# Tuning a minibinder against a Pseudomonadota cupin

The target is a cupin type-2 domain-containing protein from Pseudomonadota, possibly one domain of a longer chain. Its binding site combines β-strands with loops and mixes charged, aromatic and aliphatic side chains.

Target sequence: MNTPREVLKAADIAAMEPDHSVHPLNENAVRLKRSLGDATGLTQLGFHLMTLMPGHESTEYHRHLYAEECVYVLSGTGEAIVGGQTHAIGPGDFMGFPRGGAAHTMLNTGALPLVYLVAGDRPEHDVCDYPKLGKRLYKAGADKVFVDLGTAPA

Starting design: MTQKEIMIDLLEYFASYANAYAKDKDSKELEFILKIQGRILISWTKDWGYPKEHEVAEKIYAAVVNKDFKAIKKYAKVLKELIEELKKQ

This is the structural model for those sequences.
């Protein structure tokens, strides 16, 4: 009948229309997102049920310099690229990405959807490096400035 | 890159942006960058045990907040000297 805001039943989650998004810096990072955290009123912690279709990536290869993220794989298989090294991933695998740690992304190399939980804090300010692109993003809330790296200050 | 290497890179950009801001005092973009990067560096240098760099980062950050461009320029120079010493370790 009435489900409390804090509790989402599996049927409710299955009925959620996922947000379809493409990463602004990587056209192959096509994600289907159900934000379980937003649906239950979380504001300081992100918690999302994610689906990557075969051949798609989770993000552009990046690291956060303030925020931390983690991933828990529910179903499907793929590869995680972490610090330039490739790791096979599948159901039950966990990855934690501390602030200033190795850059990372995931790729669905399987034939089935790769389904995972991603969680992370939502600091008011953060810095993200995109090493393959030579870019650095400075964020404060909705405000963003991209900087091209490789013209290092003297 | 190691964490130390990333921190050195951030410190170098911080010093350079601080100098640039002292020369372009109306830049909202440089002010934005410096406030965010300063907070990162203050946290990192505290948590990872770089007390000299921590102290200077705090001084640059406070100077940016207060628009004290003389202090910004002074401490950016101090930071550059600290960075060169850090690279030798």
């Amino acid at each position: 009948m009435n489900t409390p805001r804090e509790v989402l039943k599996a049927a409710d989650i299955a009925a959620m229309e996922p947000d379809h998004s493409v990463h602004p810096l990587n056209e192959n990072a096509v994600r289907l997102k159900r934000s379980l955290g937003d649906a239950t009123g979380l504001t300081q912690l992100g918690f999302h049920l994610m689906t990557l279709m075969p051949g798609h990536e989770s993000t552009e290869y990046h690291r956060h310099l303030y925020a931390e993220e983690c991933v828990y794989v529910l179903s499907g298989t793929g590869e995680a690229i972490v610090g330039g090294q490739t790791h096979a991933i599948g159901p039950g695998d966990f990855m934690g990405f501390p602030r200033g740690g190795a850059a990372h992304t995931m790729l669905n190399t399987g034939a089935l959807p790769l389904v995972y939980l991603v969680a992370g804090d939502r600091p008011e300010h953060d810095v993200c490096d995109y090493p393959k692109l030579g870019k650095r993003l400075y964020k404060a809330g909705a405000d963003k400035v991209f900087v091209d790296l490789g013209t290092a200050p003297a | 890159m190691t964490q130390k290497e990333i921190m050195i890179d951030l410190l170098e950009y911080f010093a350079s942006y601080a100098n640039a801001y002292a020369k372009d005092k109306d830049s909202k973009e440089l002010e934005f960058i410096l406030k965010i990067q300063g907070r990162i560096l203050i946290s990192w240098t505290k948590d990872w045990g770089y007390p000299k760099e921590h102290e200077v980062a705090e001084k640059i950050y406070a100077a940016v907040v207060n628009k004290d461009f003389k202090a910004i320029k002074k401490y950016a120079k101090v930071l550059k000297e600290l960075i060169e010493e850090l690279k030798k370790q």

The 89-residue binder meets this site with its first two helices. Every structure and outcome here is computed, and none has been tested by experiment. Each variant is built on and compared with the template, the best design so far.

## R39->S

The predicted effect of R39->S is negative. In helix 2, arginine both hydrogen-bonds to target H125 and rests against it. Serine keeps the bond but loses the packing, suggesting that side-chain length matters here.

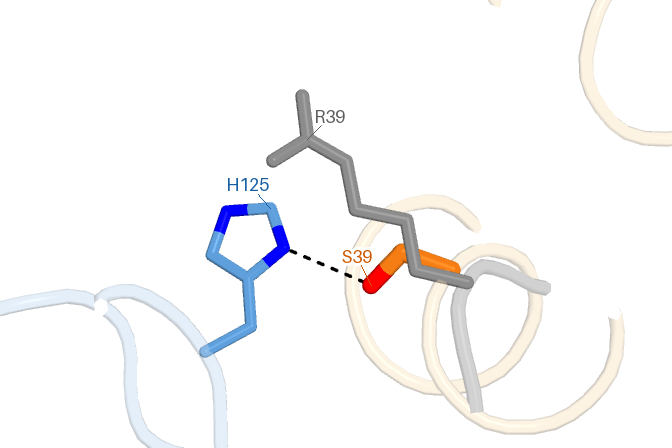
R39->S beside target H125, with the old side chain gray, the new one orange and target residues blue. Dashes in these pictures mark polar contacts in a single prediction; some don't hold up in repeat predictions, and the text doesn't count them.

## I6->W/R39->S

Combining I6->W with R39->S has a strongly negative predicted effect. The template's I6, in helix 1, lies against target R63, but this variant cannot be placed reliably on the target. Since serine alone costs less, the bulky tryptophan probably adds to the damage.

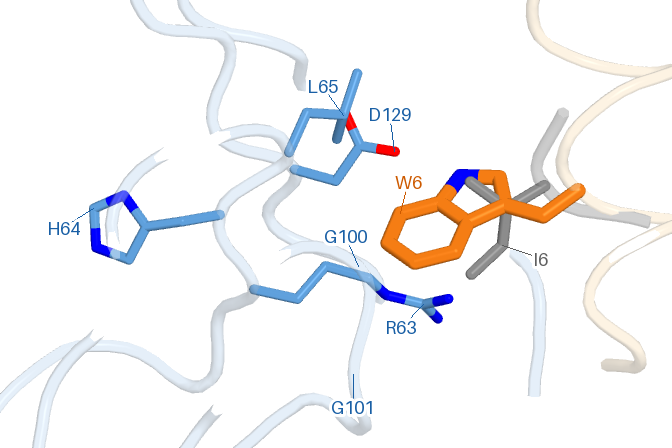
I6->W near target R63, L65 and G100.

## I6->L/R39->K

For I6->L/R39->K, the predicted effect is neutral. Leucine touches target G100 instead of R63. Lysine gives up the hydrogen bond to target H125 but still lies along it, consistent with length being useful. Binder W44 also loses its bond to the backbone of target L65, at no evident net cost.

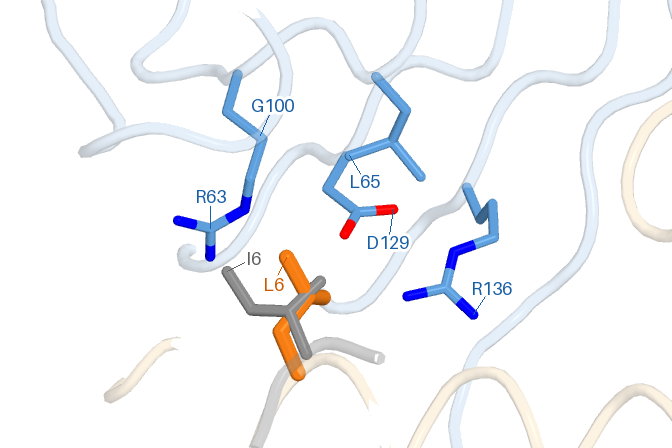
I6->L among target R63, L65 and G100.

## K80->H

K80->H is neutral in the prediction. The position is in helix 4, and neither side chain touches the target consistently. Binder I36 slips off target A140, apparently harmlessly.

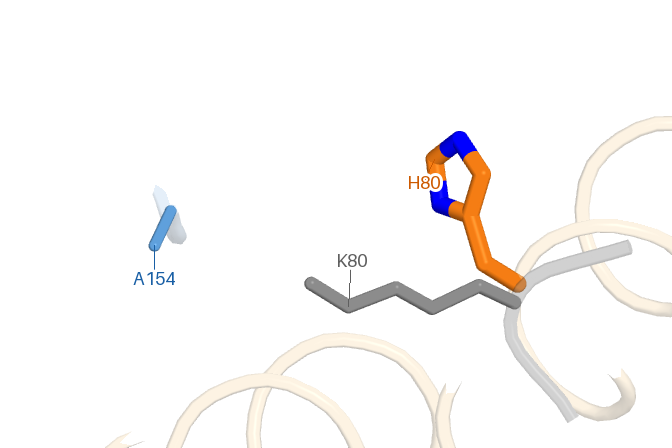
K80->H, shown with target A154.

## K80->W

The predicted effect of K80->W is also neutral. Even tryptophan finds no lasting partner, so the position appears to lie outside the interface. The starting design remains the template.

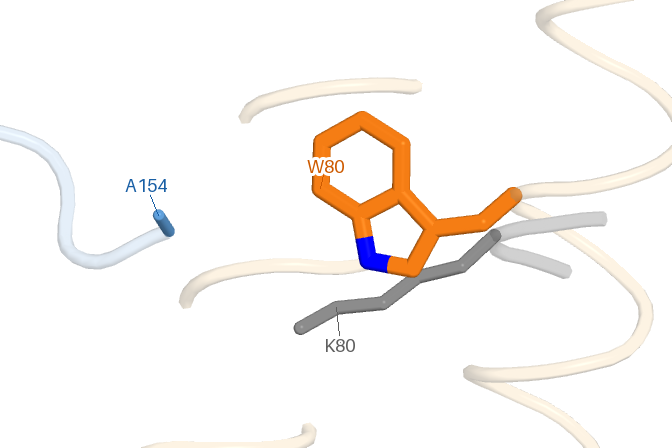
K80->W, shown with target A154.

## I6->D/Y13->E

I6->D/Y13->E has a large positive predicted effect. At position 6, a nonpolar contact with target R63 becomes a salt bridge. Y13 had touched target L149 and hydrogen-bonded to the backbone of G150. Its replacement meets target A152 and takes over the salt bridge to target R136 from binder D9. Further along helix 1, S16 now bonds to the backbone of target P153, while Y17 settles against target A152 and P153.

Pairing acids with arginines plausibly explains the gain, though neither substitution is tested alone. This becomes the template.

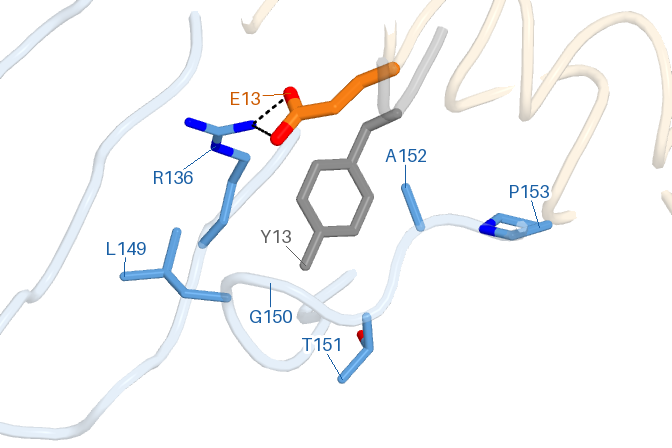
Y13->E with target R136, L149, A152 and P153.

## M1->D/I40->K

With M1->D/I40->K, the predicted effect is strongly negative, and no dependable binding mode emerges. M1 has no regular target contact, whereas I40, in helix 2, nestles among target L65, Y66 and V127. A charge in that hydrophobic patch is the likelier culprit, although both positions change together.

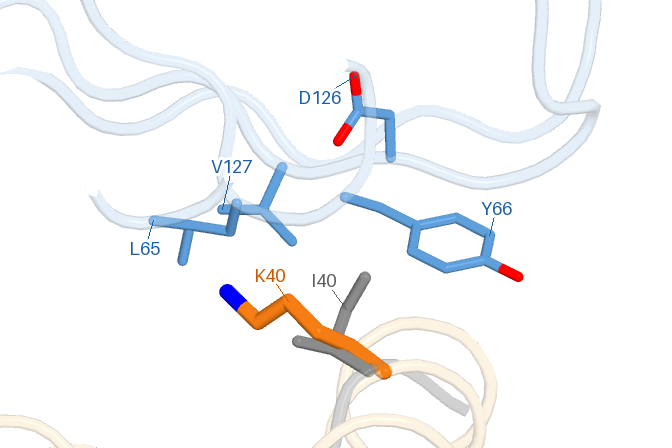
I40->K laid onto the template's pose, with target L65, Y66, D126 and V127.

## D6->Q/I40->W

The prediction for D6->Q/I40->W is sharply negative, and the binder's placement is again uncertain. Glutamine lacks the charge that pairs with target R63, and tryptophan may be too large for the space by target L65, Y66 and V127. Either could be responsible.

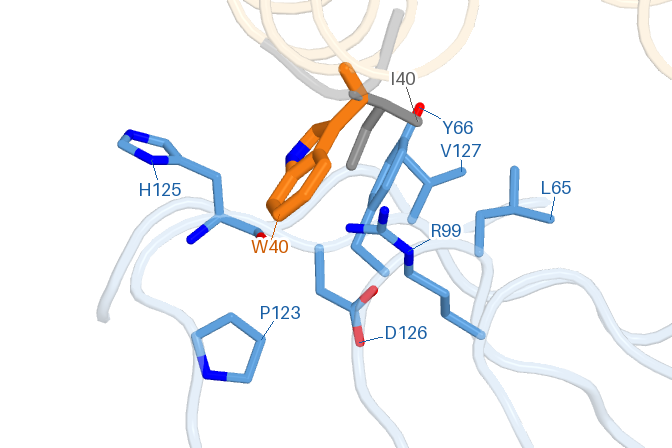
I40->W among target L65, Y66, H125 and V127.

## I36->V

I36->V has a positive predicted effect. In helix 2, isoleucine touches target H125, Y138 and K139, while valine keeps only Y138. Binder I40 also loses touch with target L65. These losses do not explain the gain, though a smaller side chain may let the helix sit more comfortably. V36 joins the template.

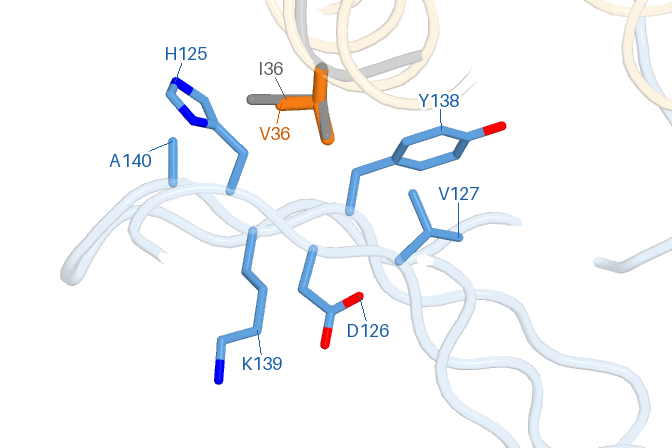
I36->V near target H125, Y138 and K139.

## Y17->F

Y17->F comes out negative in the prediction. Phenylalanine keeps the tyrosine's contacts with target A152 and P153 and adds V147. Nearby, target Y138 trades its hydrogen bond with binder Q37 for one with binder E13. That rearrangement, or the missing hydroxyl, may outweigh the extra packing.

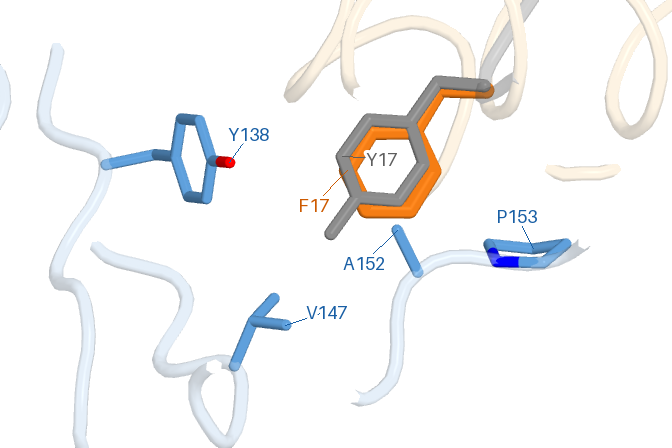
Y17->F with target Y138, V147, A152 and P153.

## Q37->N/I40->T

The predicted effect of Q37->N/I40->T is negative. The shorter asparagine still touches target Y138 but no longer hydrogen-bonds to it. Threonine meets target L65 instead of Y66 and V127. Both substitutions plausibly loosen helix 2, and a new salt bridge from binder R39 to target E124 does not rescue the variant.

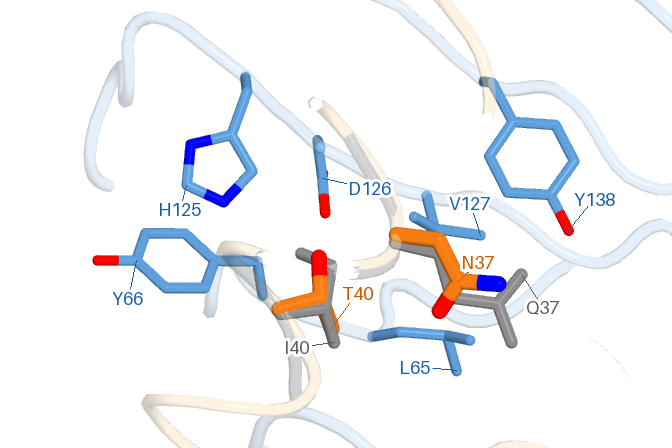
Q37->N/I40->T with target L65, Y66, V127 and Y138.

## Y17->K/R39->S

Together, Y17->K and R39->S have a large negative predicted effect. Lysine abandons the tyrosine's contacts with target A152 and P153, and binder E13, S16 and A20 let go of that loop too. This time serine keeps both its bond and its packing with target H125. Losing the aromatic ring therefore looks like the main problem, though R39->S was unfavorable alone.

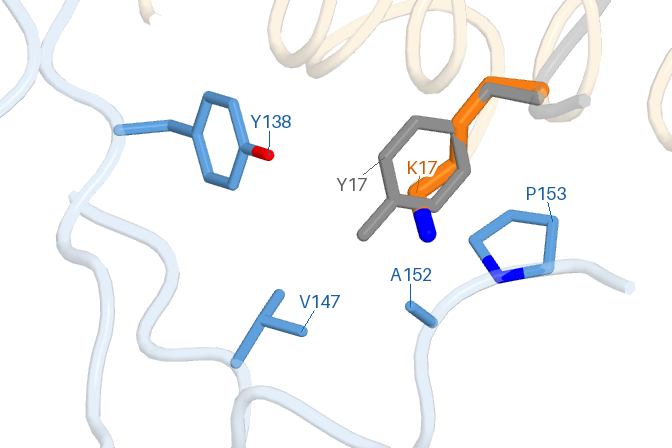
Y17->K near target A152 and P153.

## Q37->H

For Q37->H, the predicted effect is positive. Like glutamine, histidine hydrogen-bonds to target Y138 and lies against it, but its rigid ring may fit the tyrosine better. Binder V36 also picks up target H125, and binder I40 regains target L65. H37 is carried into the template.

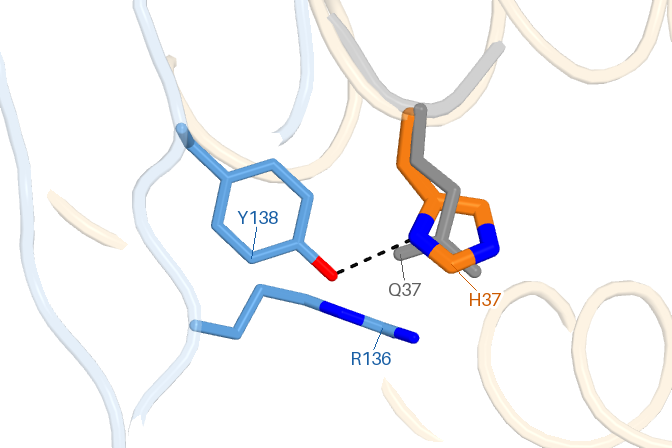
Q37->H beside target R136 and Y138.

## E29->I

E29->I is predicted to be neutral. Glutamate, early in helix 2, leans on target V145, which isoleucine only grazes. Binder F32 also loses target K144. A more hydrophobic residue seems to offer little when it hardly reaches its partner, and E29 stays.

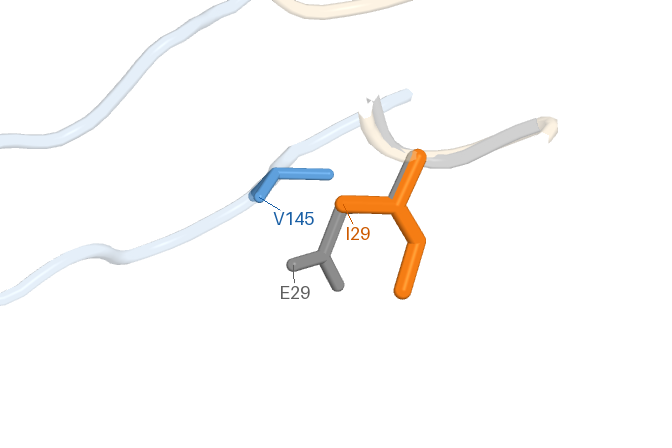
E29->I next to target V145.

## R39->L/I40->Y

R39->L/I40->Y has a strongly negative predicted effect. Leucine touches target H125 without arginine's hydrogen bond. Tyrosine keeps target L65 and Y66 but exchanges D126 and V127 for R99. The binder backbone gains hydrogen bonds to target Y66, yet helix 1 loses its packing on target L65 and A152. The larger ring may shift the whole binder, though leucine's share of the cost is unknown.

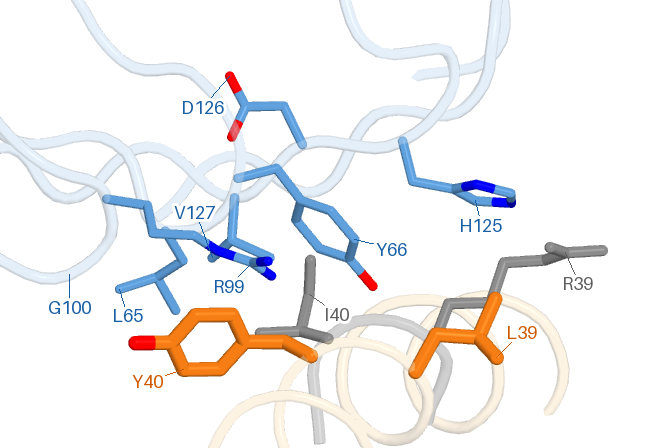
R39->L/I40->Y with target L65, Y66, R99, H125 and V127.

## F32->L

The predicted effect of F32->L is neutral. In helix 2, phenylalanine spreads across target Y138, K139, A140 and D143 through V145. Leucine drops K139 and K144 but holds the rest, so an aromatic ring seems optional. The template keeps F32.

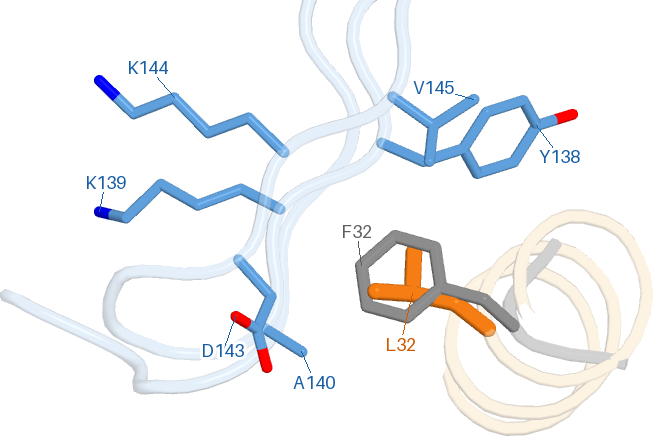
F32->L against target Y138, A140, D143 and V145.

## The final design

The best design carries I6->D/Y13->E/I36->V/Q37->H. Its predicted interface is confident and much better than the starting one.

Final sequence: MTQKEDMIDLLEEFASYANAYAKDKDSKELEFILKVHGRILISWTKDWGYPKEHEVAEKIYAAVVNKDFKAIKKYAKVLKELIEELKKQ

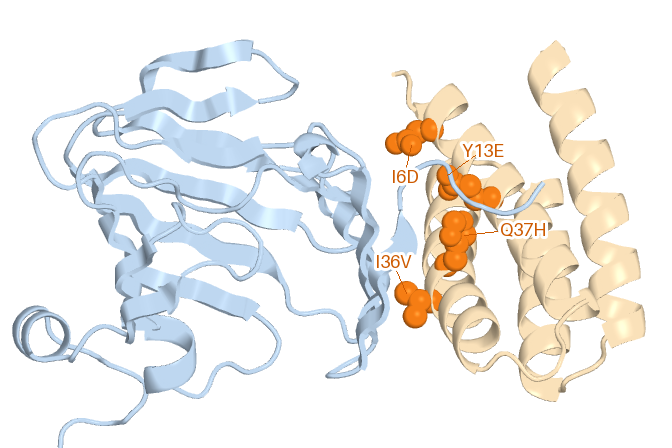
The final complex, with the target pale blue, the binder pale orange and side chains that differ from the start as orange spheres.

## What this target wants

On helix 1, the predictions favor acids at positions 6 and 13, as a pair facing target R63 and R136. They also favor tyrosine at 17, against target A152 and P153.

On helix 2, they favor phenylalanine or leucine at 32, a compact valine at 36 and histidine at 37, all against target Y138. Position 39 seems to suit a long, basic side chain along target H125. Position 40 does best with isoleucine among target L65, Y66 and V127. Binder L10 and W44 cover target L65, and binder S43 and D47 engage target R99, though none of these is varied.

The predictions discourage tryptophan at 6, phenylalanine or lysine at 17, and serine at 39. Charged, small polar and aromatic residues at 40 all fare poorly too, though always alongside another substitution.